The binder covered a largely helical surface of the transcription antitermination protein NusB from Planctomycetota, where nonpolar side chains lay among polar and charged ones. All structures and effects on binding described here came from computational prediction, not from experiments at the bench.

The target sequence was: MILEDTTSEEVVSGRAEPSTPPAAARSPSSERADTRRTGRILAMQILCQMDVRGDEAVGDLETLARESGASDAAALYAAVVLEAFRRQRRQVDQRITAESGNWALERISIVERNVIRVAVSELLGAGVPAKVAINEAIEIGKVFGGAESPRFINGVLDAVYTRVKDDVGITNGD

The starting design, a 76-residue minibinder, was: MSVEELYYEYLKLSFQFLQDLEDSGDEDSEKIAKKYIKKLREIFGDAGEDKRKLFKSFVKDMYEYLKRIRRRRRRR

Modelled complex:
């Protein structure tokens, strides 16, 4: 496919650290992936701050995005995820708790808990293919979590997705 | 270290900082911030001029967070 017009390359300057010349030019598809991942990481950062200092942290999204050099598209994606979480917070957290064994949500590390919240919010209402949401959460967990975080994230999200499909399948006429 | 590697190291530290703040509740937040600023300084110690700007912005963010926590406590 040569329709790179869908790349929107200008929206993928998520690091915005200036003038660091990459050894090779970045591809449009890599820049779109960076944009969405930056948006997920921004949402995750805000969610972590909400856990520590309360829901007022949501108001810092625009400032955080600017300071990280995130594109407007990345910041918008973070806002979409955060709004999806806010609308369904109770259900998101209940689904996570149900599939994470006997651990209270607060006993799950702040990184694991909040990357999973991003993914579950995407599964429930952000129009993201489930495989993409789960894979992105695992990849973010590889970078920012502990050694066992990718396995833990994968197990929880696979189980949540199965339950979500069952609920949606009832309404969709599986 | 590349800028990308430094950015990811900063993000790792920032999440650990928030984890420690969550674990400690409201107590010792200033000591926790100083701990992570020291760790951040060690990572950026040999970084070039452009990376020093990144370091300063991260330190500013940590102190702004502390100010907001203290303002909330005073309003109670």
């Amino acid at each position: 496919m040569i329709l790179e017009d869908t790349t929107s390359e200008e929206v993928v300057s998520g690091r915005a650290e200036p003038s660091t010349p990459p050894a090779a030019a970045r591809s449009p598809s890599s820049e779109r992936a960076d944009t969405r991942r930056t948006g997920r990481i921004l949402a995750m950062q805000i969610l972590c701050q909400m856990d520590v200092r309360g829901d007022e942290a949501v108001g810092d999204l625009e400032t955080l995005a600017r300071e990280s050099g995130a594109s407007d598209a990345a910041a918008l994606y973070a806002a979409v995820v955060l709004e999806a979480f806010r609308r369904q917070r109770r259900q998101v957290d209940q689904r996570i708790t149900a599939e994470s064994g006997n651990w209270a949500l607060e006993r799950i590390s702040i990184v694991e808990r909040n990357v999973i919240r991003v993914a579950v919010s995407e599964l429930l209402g952000a129009g993201v293919p489930a495989k993409v949401a789960i894979n992105e959460a695992i990849e973010i967990g590889k970078v920012f979590g502990g050694a066992e975080s990718p396995r833990f994230i994968n197990g929880v999200l696979d189980a949540v997705y199965t339950r979500v499909k069952d609920d949606v399948g009832i309404t969709n006429g599986d | 270290m590349s800028v990308e590697e430094l950015y990811y190291e900063y993000l790792k530290l920032s999440f650990q900082f928030l984890q420690d703040l969550e674990d400690s509740g409201d107590e010792d937040s200033e000591k926790i911030a100083k701990k992570y600023i020291k760790k951040l300084r060690e990572i950026f110690g040999d970084a070039g001029e452009d990376k020093r700007k990144l370091f300063k912005s991260f330190v500013k963010d940590m102190y702004e967070y502390l100010k907001r926590i203290r303002r909330r406590r005073r309003r109670r």

The binder's first helix lay across target residues that included Met44, Cys48, Val111 and Phe144, while its third helix approached Val52, Arg53 and Glu67. A script chose each mutation, and each candidate was built on the running best and compared with it.

The first candidate carried tryptophan in place of Tyr7, on the binder's first helix, and was predicted to strengthen binding. Tyrosine had only grazed the target's Ser68, whereas tryptophan packed against it, probably because the larger ring system reached farther. Binder Glu22 lost its packing against target Ile110, but the candidate still became the running best, and Trp7 was carried forward.

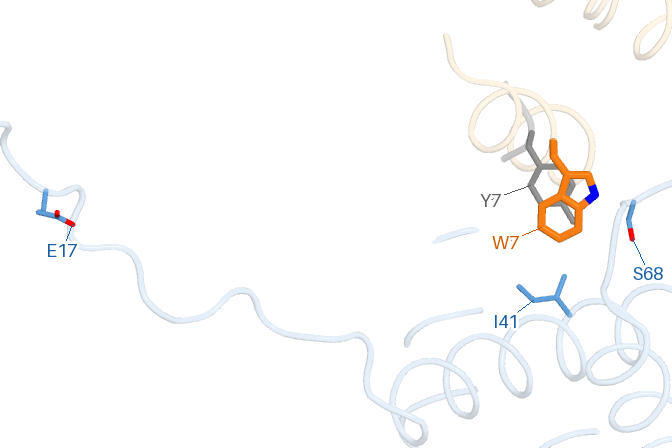
Tryptophan in place of Tyr7 is shown near target Glu17, Ile41 and Ser68, with the old side chain gray, the new one orange and target residues blue. Each close-up shows one of several predicted models, with close polar atoms joined by dashes; the description keeps to bonds found in a majority of the models.

Asparagine in place of Leu11, one turn along the helix, was predicted to be strongly deleterious. Leucine had rested against the target's Gln45 and Phe144, and without it no reliable binding arrangement emerged. Burying an amide costs hydrogen bonds to water, and a site beside an aromatic ring may have offered little in return.

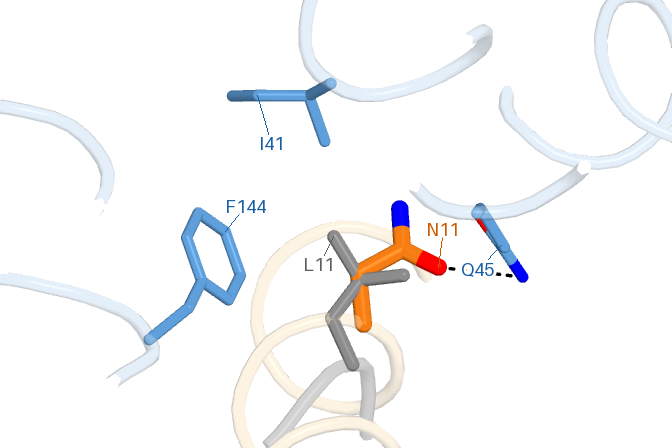
Asparagine in place of Leu11 is shown with target Ile41, Gln45 and Phe144.

With isoleucine in place of the binder's Lys12, binding was predicted to weaken. Lysine had packed against target Val143 and Phe144, but isoleucine reached only Phe144. Although lysine ends in a charge, its stem is a flexible hydrocarbon, which perhaps draped over this patch more easily than a short, branched side chain could.

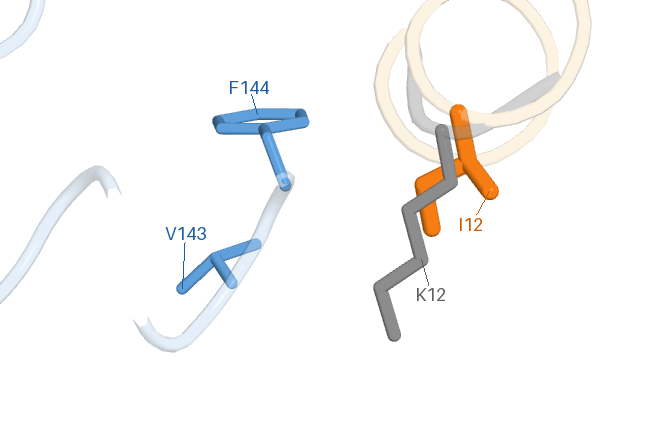
Isoleucine in place of Lys12 is shown with target Val143 and Phe144.

A large loss of binding was predicted for asparagine in place of Phe15. This binder ring had nestled among the target's Met44, Gln45, Cys48, Val111 and Phe144, and the mutant could not be docked with confidence. A small polar group was presumably a poor substitute in so nonpolar a site.

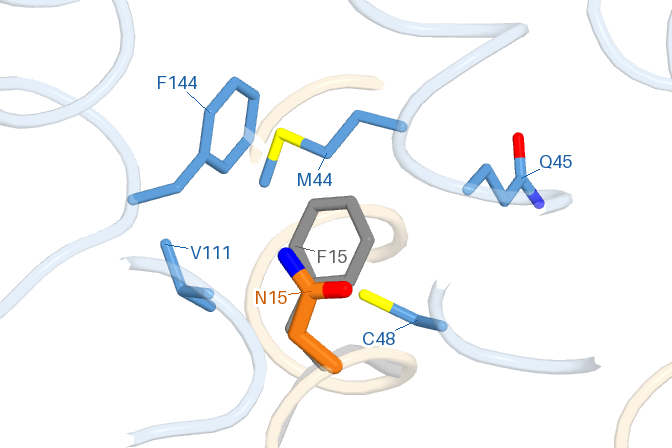
Asparagine in place of Phe15, laid onto the earlier design's pose, is shown with target Met44, Gln45, Cys48, Val111 and Phe144.

Methionine in place of Phe15 was predicted to be deleterious. It kept the contacts with target Met44, Gln45, Val111 and Phe144 but lost Cys48. A flexible, nonpolar chain could apparently occupy much of the site without matching the breadth of a flat ring.

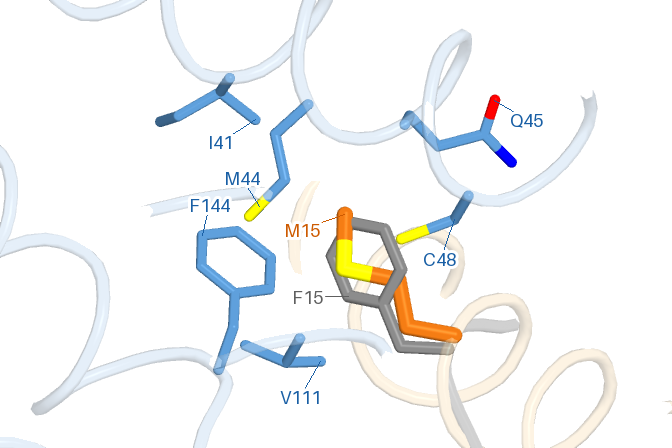
Methionine in place of Phe15 is shown with target Ile41, Met44, Gln45, Cys48, Val111 and Phe144.

The next candidate had alanine in place of Phe15 and was predicted to weaken binding sharply. No convincing complex was found. Alanine is nonpolar and suits a helix, so the likely problem was the space left empty between the target's Met44, Val111 and Phe144.

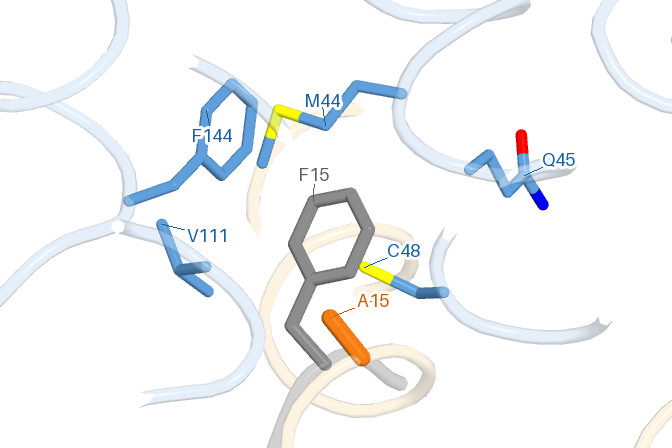
Alanine in place of Phe15, laid onto the earlier design's pose, is shown with target Met44, Gln45, Cys48, Val111 and Phe144.

On the binder's third helix, arginine in place of Tyr65 was predicted to weaken binding. In the running best, tyrosine packed against the target's Gln49 and formed a hydrogen bond with it. Arginine did both too, but it also brought a positive charge close to target Arg53, and repulsion plausibly accounted for the loss.

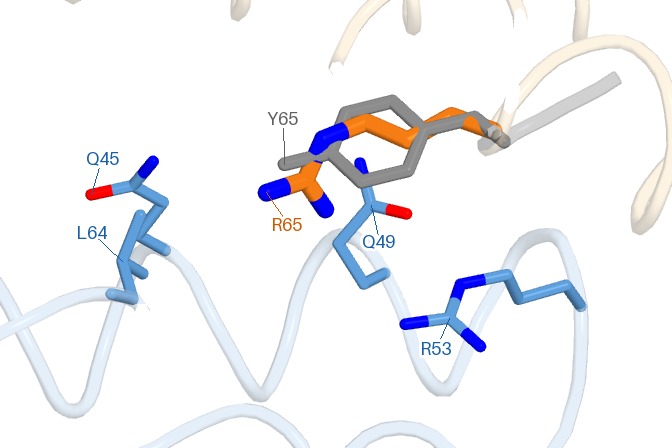
Arginine in place of Tyr65 is shown with target Gln45, Gln49, Arg53 and Leu64.

Aspartate in place of Glu22, on the binder's first helix, was predicted to be highly deleterious. Glutamate had formed a salt bridge with target Arg113 while lying near the like-charged Asp51. The mutant's placement was too uncertain to read contacts from. Aspartate has the same charge but is one carbon shorter and less suited to helices, and either difference could have mattered.

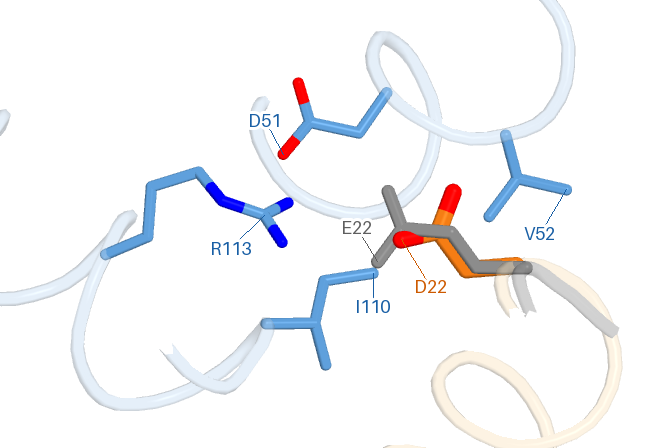
Aspartate in place of Glu22, laid onto the earlier design's pose, is shown with target Asp51, Val52, Ile110 and Arg113.

For proline in place of Lys12, the prediction was much weaker binding. Where lysine had lain against target Val143 and Phe144, there was now no dependable model of the interface. Proline lacks both lysine's reach and a backbone amide hydrogen, so it probably distorted the helix that presented Leu11 and Phe15.

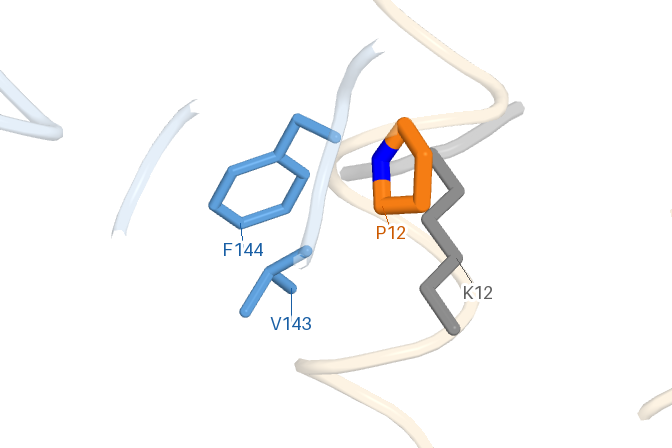
Proline in place of Lys12, laid onto the earlier design's pose, is shown with target Val143 and Phe144.

Threonine in place of the binder's Trp7 was predicted to weaken binding greatly. Tryptophan had packed against target Ser68, and with threonine the binder found no well-defined position. Together with the original tyrosine, this suggested that the site rewarded a large aromatic surface.

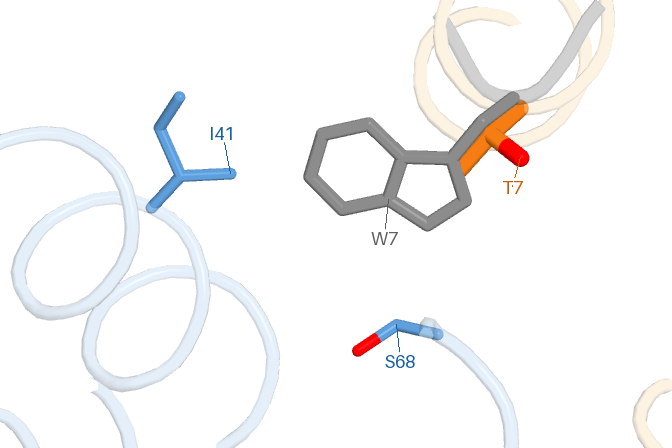
Threonine in place of Trp7, laid onto the earlier design's pose, is shown with target Ile41 and Ser68.

Asparagine in place of Asp61, on the binder's third helix, was predicted to be beneficial. Aspartate had sat close to the target's negatively charged Glu67, while the neutral asparagine merely brushed Gln49 and Leu64, so relief of repulsion was a likely cause.

The interface also shifted elsewhere. Binder Trp7 gained packing against target Thr38 and Leu42, and binder Tyr8 against Ile41. Binder Leu18 lost its contact with target Cys48, and Glu22 was no longer close to target Asp51. This candidate became the running best, carrying Trp7 and Asn61.

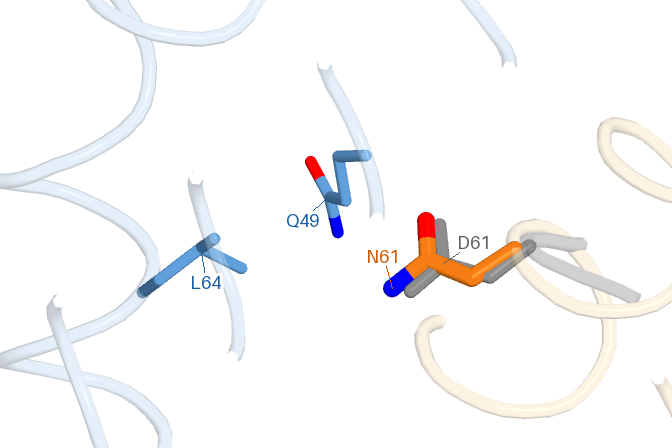
Asparagine in place of Asp61 is shown with target Gln49 and Leu64, with the old binder laid onto the new pose.

Binding was predicted to weaken with tyrosine in place of the binder's Ser57. Serine had formed a hydrogen bond with target Glu67. Tyrosine instead bonded to target Asp60 and packed against Leu64, while binder Trp7 gained a hydrogen bond to Ser68. The new contacts apparently did not make up for losing the Glu67 bond or for fitting in a bulky ring.

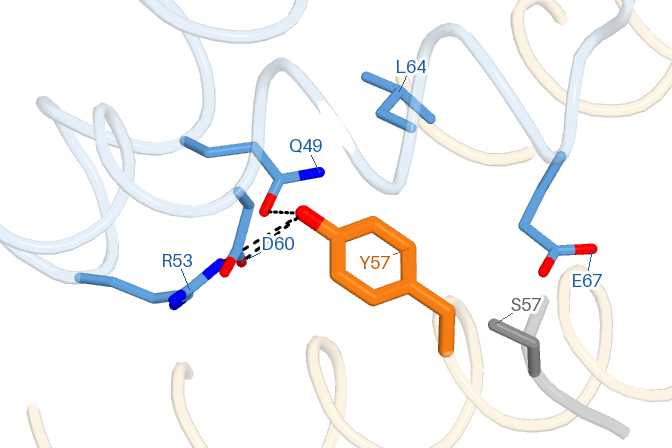
Tyrosine in place of Ser57 is shown with target Gln49, Arg53, Asp60, Leu64 and Glu67.

Arginine in place of Lys53, also on the binder's third helix, was predicted to be deleterious. Neither side chain made a lasting contact with the target, so the contacts did not explain this result.

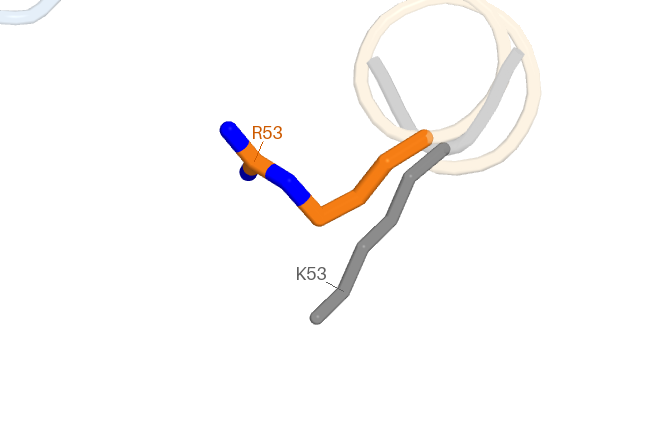
Arginine in place of Lys53 is shown with the old binder laid onto the new pose and no target residue near enough to draw.

A candidate with isoleucine in place of Phe15 was predicted to weaken binding severely. Phenylalanine in the running best packed against target Met44, Cys48, Val111 and Phe144, and isoleucine kept all but Cys48. Binder Trp7 also lost target Thr38 and Ile41 and picked up Leu64. Methionine had lost Cys48 at a smaller cost, though in an earlier design, so isoleucine's branched shape may also have changed how the helix sat.

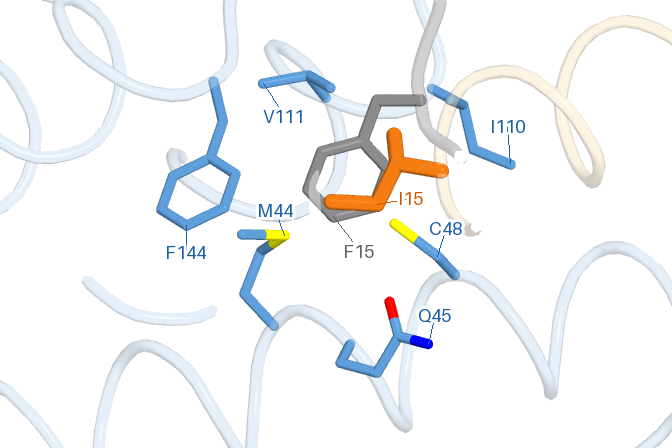
Isoleucine in place of Phe15 is shown with target Met44, Gln45, Cys48, Ile110, Val111 and Phe144.

Serine in place of Glu4, near the start of the binder's first helix, was predicted to strengthen binding. Glutamate had packed against Gly69 in a target loop, whereas serine only skimmed Ser68. The contacts offered no clear reason, although a small, neutral residue may have fitted this edge more easily. The mutation was kept.

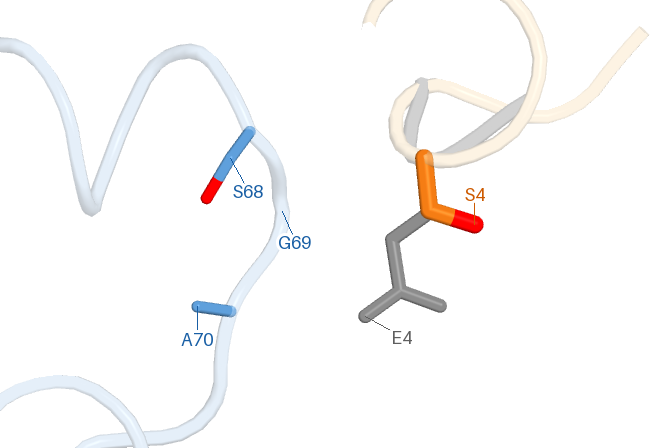
Serine in place of Glu4 is shown with target Ser68, Gly69 and Ala70.

That candidate was the best overall, combining Ser4, Trp7 and Asn61. It had a confidently modelled interface and was predicted to bind much more strongly than the starting design.

Its sequence was: MSVSELWYEYLKLSFQFLQDLEDSGDEDSEKIAKKYIKKLREIFGDAGEDKRKLFKSFVKNMYEYLKRIRRRRRRR

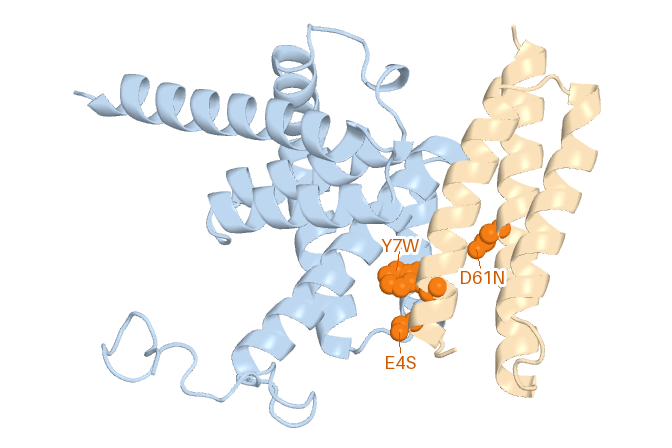
The whole final complex is shown with the target pale blue, the binder pale orange and the side chains that differ from the start as orange spheres.

For this target, the predictions favored a first helix with a large aromatic and nonpolar face. Trp7 covered target Thr38, Ile41, Leu42 and Ser68 and formed a hydrogen bond with Gln45. Leu11 and the long stem of Lys12 met target Phe144, as did Tyr8, which was never varied. Phe15 filled the site between target Met44, Cys48, Val111 and Phe144 better than any replacement tried.

Around that core, the predictions favored a small serine at binder position 4 and glutamate over aspartate at 22, although the Arg113 salt bridge was not evident in the final model. On the third helix they favored Ser57 bonding to target Glu67, a neutral Asn61, Tyr65 against target Gln49 and Val52, and, for unclear reasons, Lys53. They argued against small or polar replacements at binder positions 7, 11 and 15, isoleucine at 12 or 15, proline within the first helix, a bulky ring at 57, and like charges next to the target's Arg53 or Glu67.